# Nanobody mutations against a DUF1795 domain-containing protein

The target is a DUF1795 domain-containing protein from a Planctomycetaceae bacterium.

Target sequence: MVATRSRKSVTRRTGAVVVSLVVLAAGCDSRPSAPALRDSAVYTNEDAGLKFLVPTGWTCSASAVLPSQIEREIVLAQWRMRTPVQGASVEILCFDKEQRFDLHRYHSGPSHGSKQWNSQTDPAEITINGNSATRLTYVAEISGTEMRKHVVCFRRGLRVFSFIGLFYDNDEKAEQQLQRALDSIQWQG

Starting nanobody (both chains are numbered sequentially): QVQLVESGGGLVQAGGSLRLSCAASGISNSDNTMAWYRQDPGKQRALVARINPLGKTKYDDSVKGRFTISRDNAKNTVHLQMNSLKPEDTAVYYCNADLILSGVQYWGQGTQVTVSS

Predicted starting complex, target first:
Amino acid sequence: MVATRSRKSVTRRTGAVVVSLVVLAAGCDSRPSAPALRDSAVYTNEDAGLKFLVPTGWTCSASAVLPSQIEREIVLAQWRMRTPVQGASVEILCFDKEQRFDLHRYHSGPSHGSKQWNSQTDPAEITINGNSATRLTYVAEISGTEMRKHVVCFRRGLRVFSFIGLFYDNDEKAEQQLQRALDSIQWQG
Amino acid sequence: QVQLVESGGGLVQAGGSLRLSCAASGISNSDNTMAWYRQDPGKQRALVARINPLGKTKYDDSVKGRFTISRDNAKNTVHLQMNSLKPEDTAVYYCNADLILSGVQYWGQGTQVTVSS
């Protein structure tokens, strides 16, 4: 019974060589690696093949697949984080779009009470744990408050997954926590 | 359950003062942008004064120097001190909370301010 736990685990040997049993549970990965987040909970979405580390202090506000008001858009999860400034929110969206879909046009549009989000930097192509992503950063003034929206988008087959952080302009803690969580993202498949 | 309850309205003669209060429950007013709007008959609500979570304020030009928005965190209330009132200030005044991180706004029921000549 217990054999399951210890043996694997760490160094995988798919060995057809091991006559009795190629034992190491193949592909059962441990949590994503991120030293600054080693005590953090793991978010896992099996259908998407997605894992990442949720920083301590993030409070889940939605963790089930929810229909959006926008057709073919699904909110996979949402969190709030408390910060010394005034807090932040993080969400993951999933939507089906064609390969030529304009991520900037989509994410610069109305959201969170703003009619438009202005680019803070040029879009950047980045790599997170071997996977290509697009980083988009925005600013907007909402009800007299300057807000920042950071978006990291992954194209996975016919789907786009957007990780969206919304925080106050001068909230360095929220920005750091978001970036650390994003750096822990792992995809299977 | 979020509620905003206004008080302090009433009838006052021109040149007088009123202090409007908005008691919030279900949210912390210090975490959100709070505002006072006015509504004239047949018109849309118009911003009178706003205070964001960092304490930054904005006023409509017609009330600058006469009205002051302030926050009392201990009582979870927001106030509008209205001095040197004019007949043109007559309107229904509404408290508003803008929960930017949630994309939701809440409104109170309004309080009547009437300024007589």

All structures and binding outcomes here are in silico predictions, not measurements.

## Arg50→Gly and Pro53→Asp

The starting nanobody, the first parent sequence, has no reliable placement on the target, so its contacts are unknown. What happens when CDR2 loses a positive charge and a rigid proline, and gains an acid?

Prediction: The variant scores below the parent sequence and is dropped. It also lacks a dependable pose, leaving the cause open.

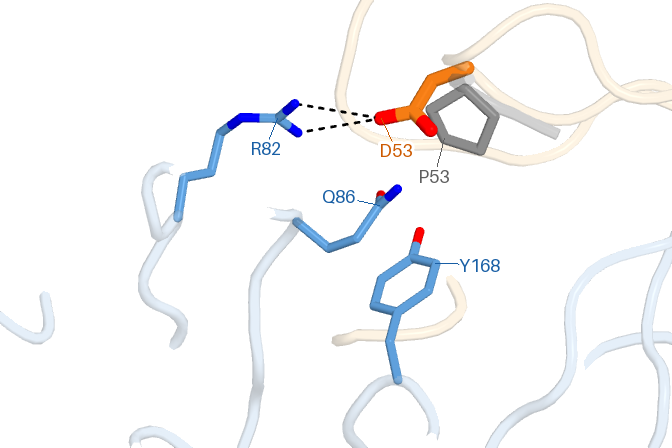
Pro53→Asp near target Arg82, Gln86 and Tyr168, with the old binder overlaid on the new pose (old side chain gray, new orange, target blue). Here and below, any dashes link polar atoms that lie close in one sampled model; a bond that most other predictions lack is treated as absent in the text.

## Arg50→Glu and Leu101→Tyr

How does a CDR2 charge reversal fare alongside an aromatic ring in CDR3?

Prediction: Predicted binding is weaker. No clear pose emerges, and the parent sequence stays.

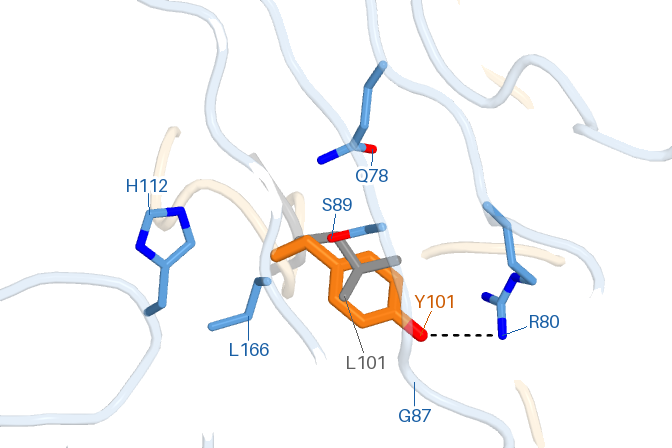
Leu101→Tyr, overlaid near target Arg80, Ser89 and Leu166.

## Arg50→Phe and Leu101→Ile

What if Arg50 turns aromatic while Leu101 becomes its β-branched isomer?

Prediction: The pair is predicted to weaken binding and is discarded. The placement remains uncertain.

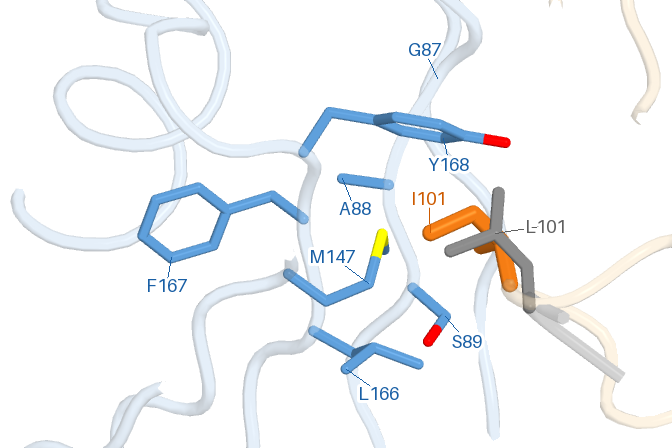
Leu101→Ile near target Met147, Leu166 and Tyr168.

## Leu54→Met and Asp98→Gly

What follows from a more flexible hydrophobic residue in CDR2 and the removal of an acid from CDR3?

Prediction: This variant scores below the parent sequence, with no trustworthy contacts to explain why.

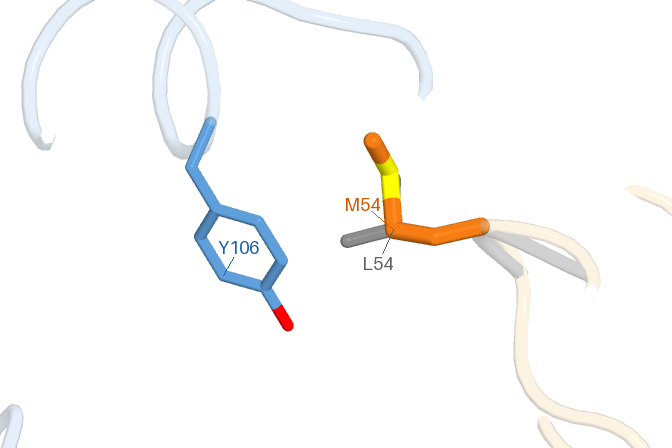
Leu54→Met, overlaid near target Tyr106.

## Asp31→Thr and Leu101→Trp

CDR1 loses a charge and CDR3 gains a bulky indole. How does the pair compare?

Prediction: Predicted binding is weaker and the pose is unresolved. Neither mutation is kept.

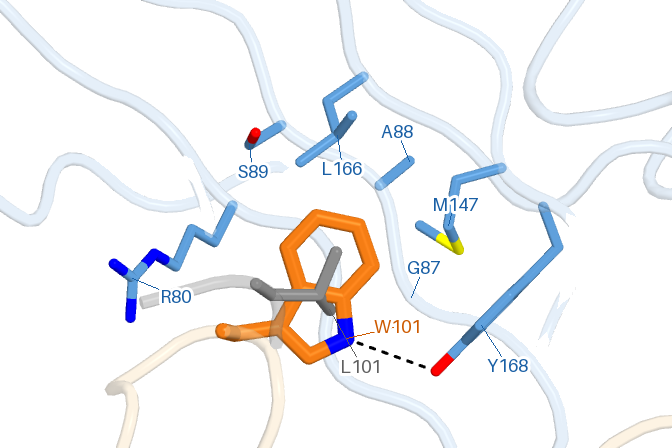
Leu101→Trp near target Arg80, Met147 and Tyr168.

## Asp98→Asn

What does neutralizing this CDR3 acid do when its shape is preserved?

Prediction: The amide scores below the acid, again without a reliable pose. Removing this charge is apparently not enough.

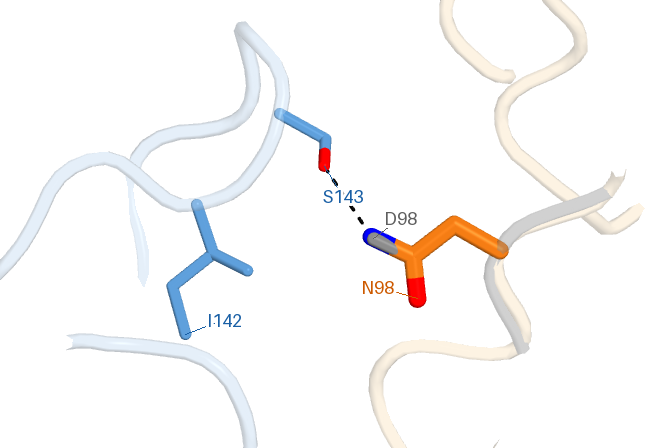
Asp98→Asn, overlaid near target Ile142 and Ser143.

## Arg50→Glu and Leu54→Asp

How does a much more acidic CDR2 fare?

Prediction: It is predicted to weaken binding, and no pose settles. Every replacement of Arg50 has lost ground, though always alongside another mutation.

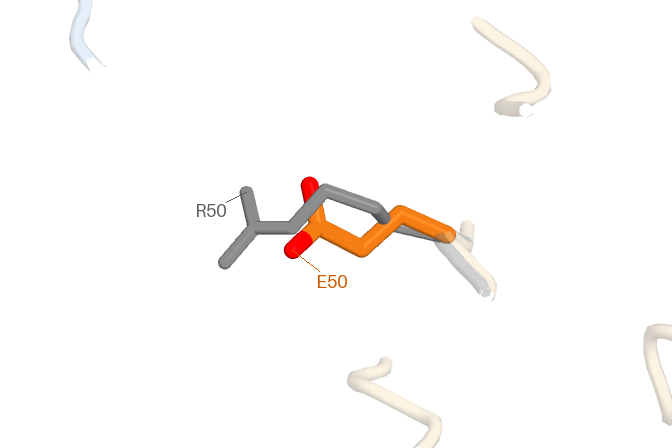
Arg50→Glu, overlaid, with no target residue close enough to draw.

## Asn52→His and Pro53→Trp

What comes of putting aromatic rings side by side in CDR2?

Prediction: The variant scores below the parent sequence. Its placement is too doubtful to suggest a cause.

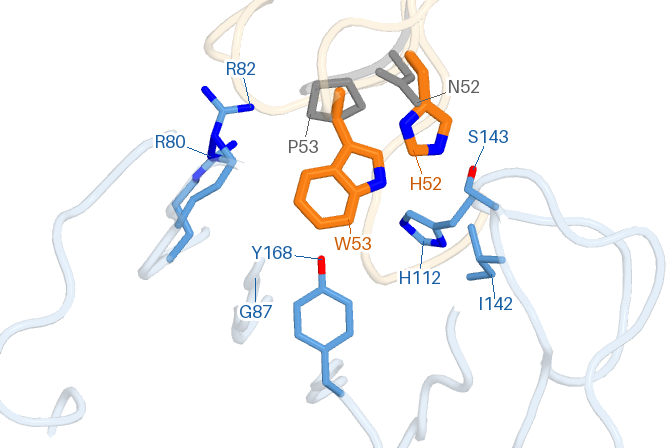
Asn52→His and Pro53→Trp, overlaid near target Arg80, His112 and Tyr168.

## Ile100→Met

What if this branched CDR3 side chain becomes longer and unbranched?

Prediction: Predicted binding is weaker, still with no firm pose. The starting nanobody remains the parent sequence.

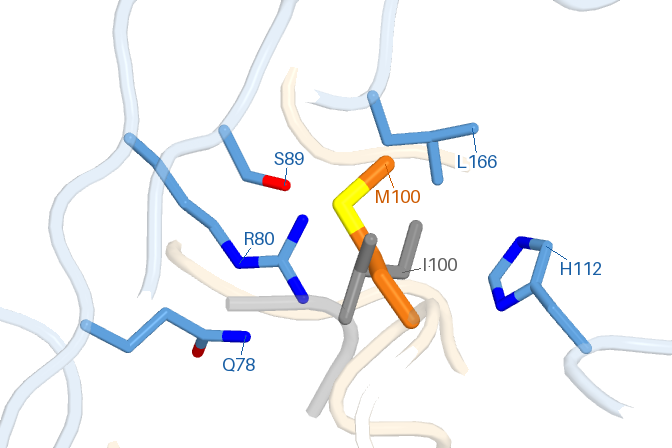
Ile100→Met, overlaid near target Arg80, His112 and Leu166.

## Thr33→Val and Asp98→His

CDR1 trades a hydroxyl for a methyl, and CDR3 an acid for an imidazole. Neither old residue has known contacts. What is the effect?

Prediction: The variant scores far above the parent sequence and replaces it. A credible pose appears, with Val33 against target Ser143 and His98 hydrogen-bonded to the backbone of target His112. Histidine may reach a partner that the shorter Asp, Asn and Gly cannot, but Val33 could share the credit.

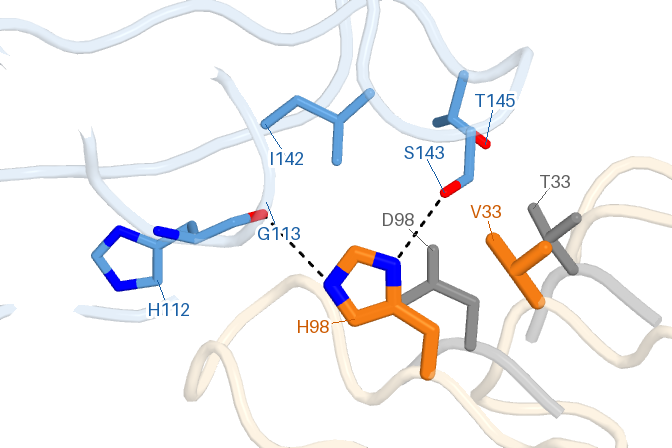
Thr33→Val and Asp98→His near target His112 and Ser143.

## Ile100→Ala

Ile100 now rests against target Ile142 and Met147. What does trimming it to a methyl do?

Prediction: Predicted binding is far weaker, so Ile100 stays. The pose becomes unreliable, probably because alanine cannot cover this hydrophobic patch. The earlier methionine result hints that shape matters too.

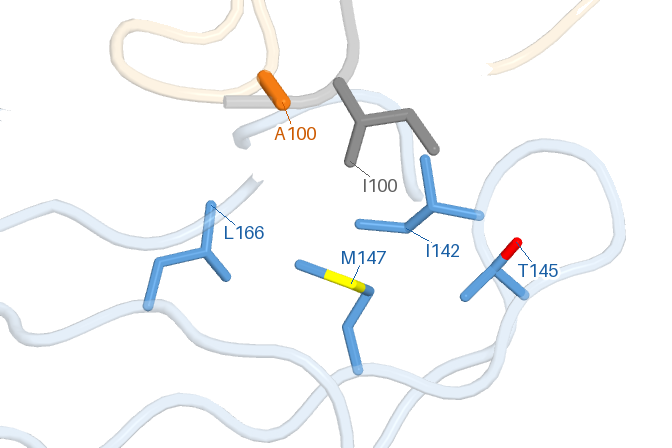
Ile100→Ala near target Ile142, Thr145 and Met147.

## Leu101→Phe

Leu101 lies against target Arg80, Gly87, Ala88 and Leu166, and its backbone hydrogen-bonds to Ser89. How does a phenyl ring compare?

Prediction: The mutation is predicted to strengthen binding and is carried forward. Phe101 keeps those packing partners and adds target Ser89, Met147 and Tyr168, although the Ser89 hydrogen bond goes. The flat ring likely fills this largely nonpolar site better. Tyr and Trp appeared here only with other mutations, in a parent sequence lacking a pose, so their results are not comparable.

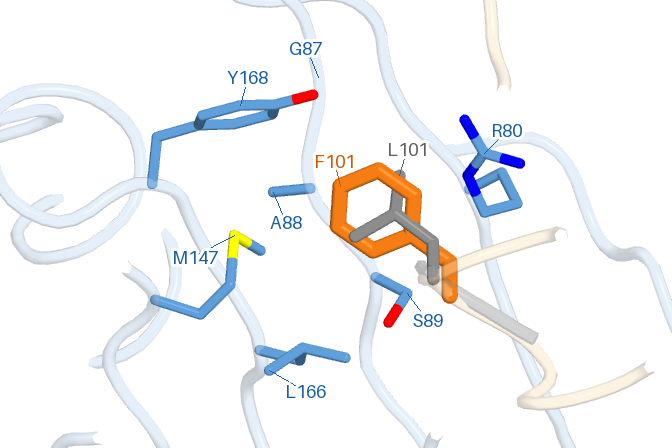
Leu101→Phe near target Arg80, Met147, Leu166 and Tyr168.

## Ser102→Glu and Gln105→Asn

In CDR3, Ser102 only grazes target His112, and Gln105 has no lasting contact. What do an acid and a shorter amide bring?

Prediction: Predicted binding is stronger, and both mutations join the parent sequence. Glu102 forms a salt bridge with target Arg80, while Asn105 merely brushes target Ala3. Binder Ser30 takes over hydrogen bonding to target Gln86 from Asp31, which now engages target Tyr168, and Ile100 leaves target Ile142. The charge pair is a plausible cause, though neither mutation is tested alone.

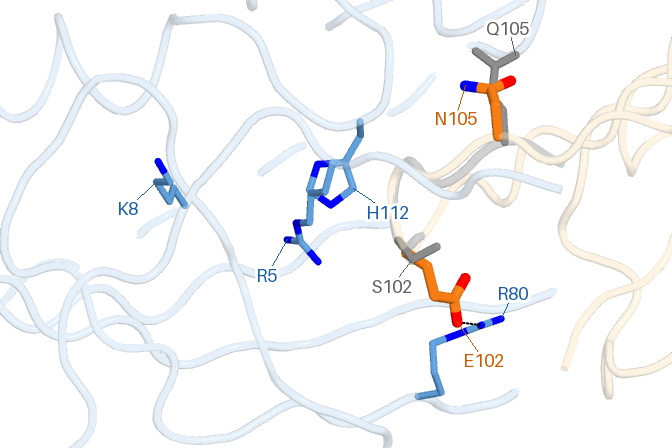
Ser102→Glu and Gln105→Asn near target Arg5, Arg80 and His112.

## Gly103→Glu

Gly103 lightly touches target Arg5 and His112. What does another CDR3 acid do?

Prediction: The variant scores far below the parent sequence and is dropped. Glu103 forms a salt bridge with target Arg12, packs against Ser111 and His112, and hydrogen-bonds to the Ser6 and His112 backbones. However, binder Ser30 and Asn52 lose hydrogen bonds to target Gln86 and Gly144, and Asp31 stops packing on target Tyr168. The loop may need glycine's small size or backbone freedom to seat the rest of the interface.

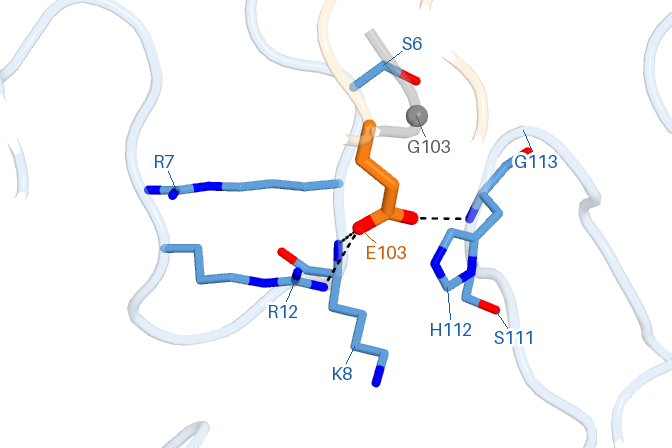
Gly103→Glu near target Ser6, Arg12 and His112.

## Asp31→Ser and Gly103→Glu

Asp31 forms a salt bridge with target Arg80 and both packs against and hydrogen-bonds to Tyr168. Gly103 skims target Arg5 and His112. What if both change?

Prediction: Predicted binding is much weaker. The pose shifts, leaving Ser31 barely reaching target Thr83 and Pro84, while Glu103 meets target Ser111 and His112. Binder Ile100 regains target Ile142, but Ser30, Leu54 and the Phe101 backbone lose contacts. Glu103 is the likelier cause, given its result alone.

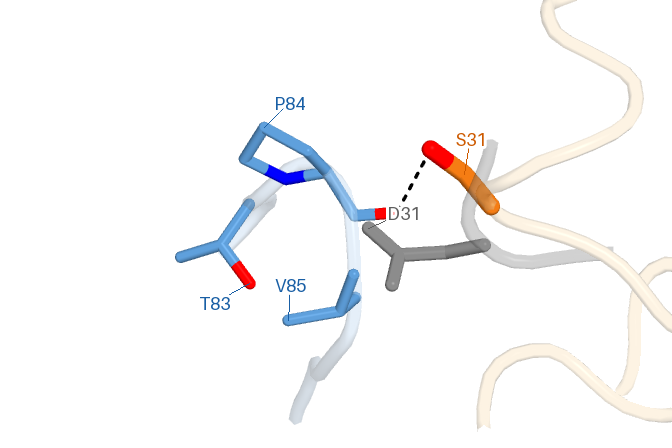
Asp31→Ser, overlaid near target Thr83, Pro84 and Val85.

## Asp31→Ser and Leu54→Phe

Asp31 engages target Arg80 and Tyr168, and Leu54 also leans on Tyr168. How do serine and phenylalanine compare?

Prediction: The variant scores about level with the parent sequence, which is retained. Ser31 hydrogen-bonds to the target Thr83 backbone, and Phe54 keeps Tyr168. Binder Lys56 and Glu102 gain salt bridges to target Glu141 and Arg82, respectively, and Ile100 regains target Ile142. These gains may offset the loss of the Asp31 contacts and the Ser30 hydrogen bond.

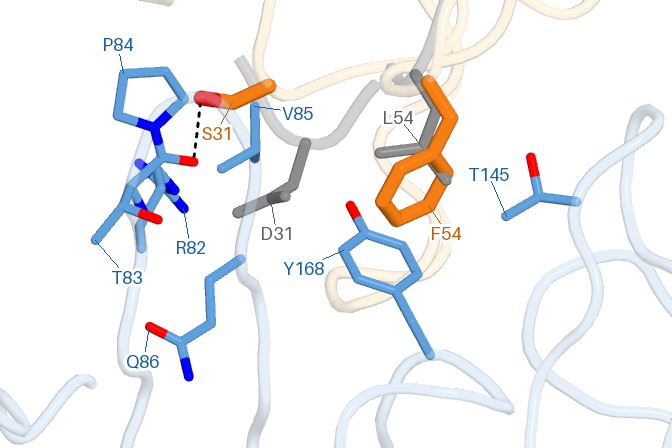
Asp31→Ser and Leu54→Phe near target Thr83, Gln86 and Tyr168.

## Phe101→Trp and Gly103→Arg

Phe101 fills the site lined by target Arg80, Met147, Leu166 and Tyr168, and its backbone bonds to His112. Gly103 sits lightly by target Arg5 and His112. What does enlarging both do?

Prediction: The pair is predicted to weaken binding sharply, and no dependable pose remains. Tryptophan may overfill the site, or replacing glycine may again disturb the loop. This variant cannot separate the two.

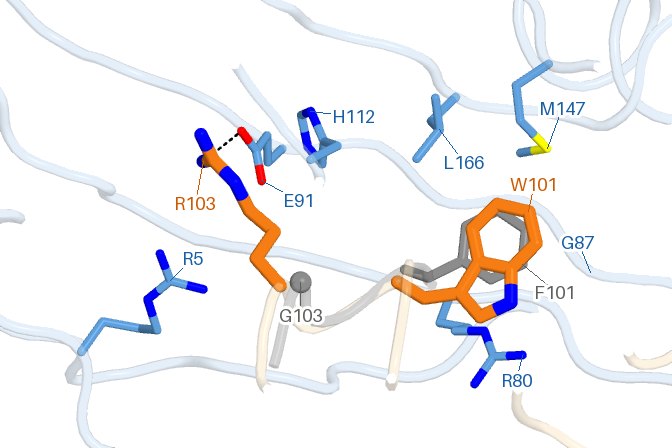
Phe101→Trp and Gly103→Arg near target Arg5, Arg80, His112 and Leu166.

## What the target wants from a binder

The best design carries Thr33→Val, Asp98→His, Leu101→Phe, Ser102→Glu and Gln105→Asn. It scores far above the start, with a moderately confident predicted interface.

Final sequence: QVQLVESGGGLVQAGGSLRLSCAASGISNSDNVMAWYRQDPGKQRALVARINPLGKTKYDDSVKGRFTISRDNAKNTVHLQMNSLKPEDTAVYYCNAHLIFEGVNYWGQGTQVTVSS

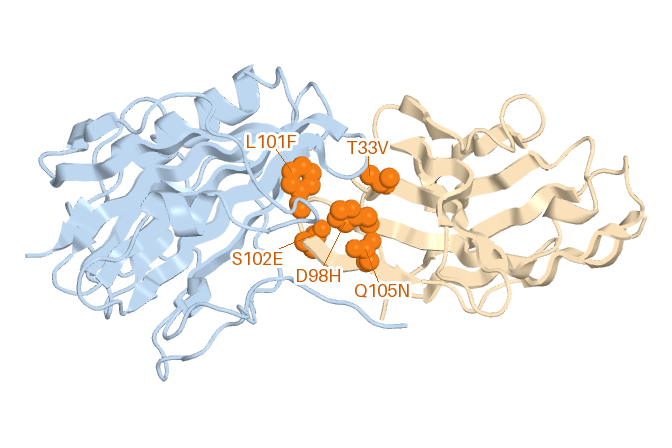
The final complex, with the target pale blue, the binder pale orange and the mutated side chains as orange spheres.

The predictions favor a hydrophobic CDR3 core: a branched Ile100 against target Thr145 and Met147, and Phe101 across the target's Gly87–Ser89 strand, Leu166 and Tyr168. Beside it, they favor His98, hydrogen-bonding to target His112 and Ser143, paired with a small nonpolar Val33. An acid at binder position 102 complements target Arg80, while Asn105 has no clear role.

Binder Arg50 and Asn52 supply hydrogen bonds to the target's Ser143–Thr145 turn, and Pro53 and Leu54 offer nonpolar packing against target Tyr168. Binder Ser30 and Asp31 add polar contacts, though Ser31 with Phe54 scores similarly.

The predictions argue most clearly against shrinking Ile100 or replacing Gly103, with weaker evidence against tryptophan at 101. New contacts at one position can come at the cost of those that seat the other loops.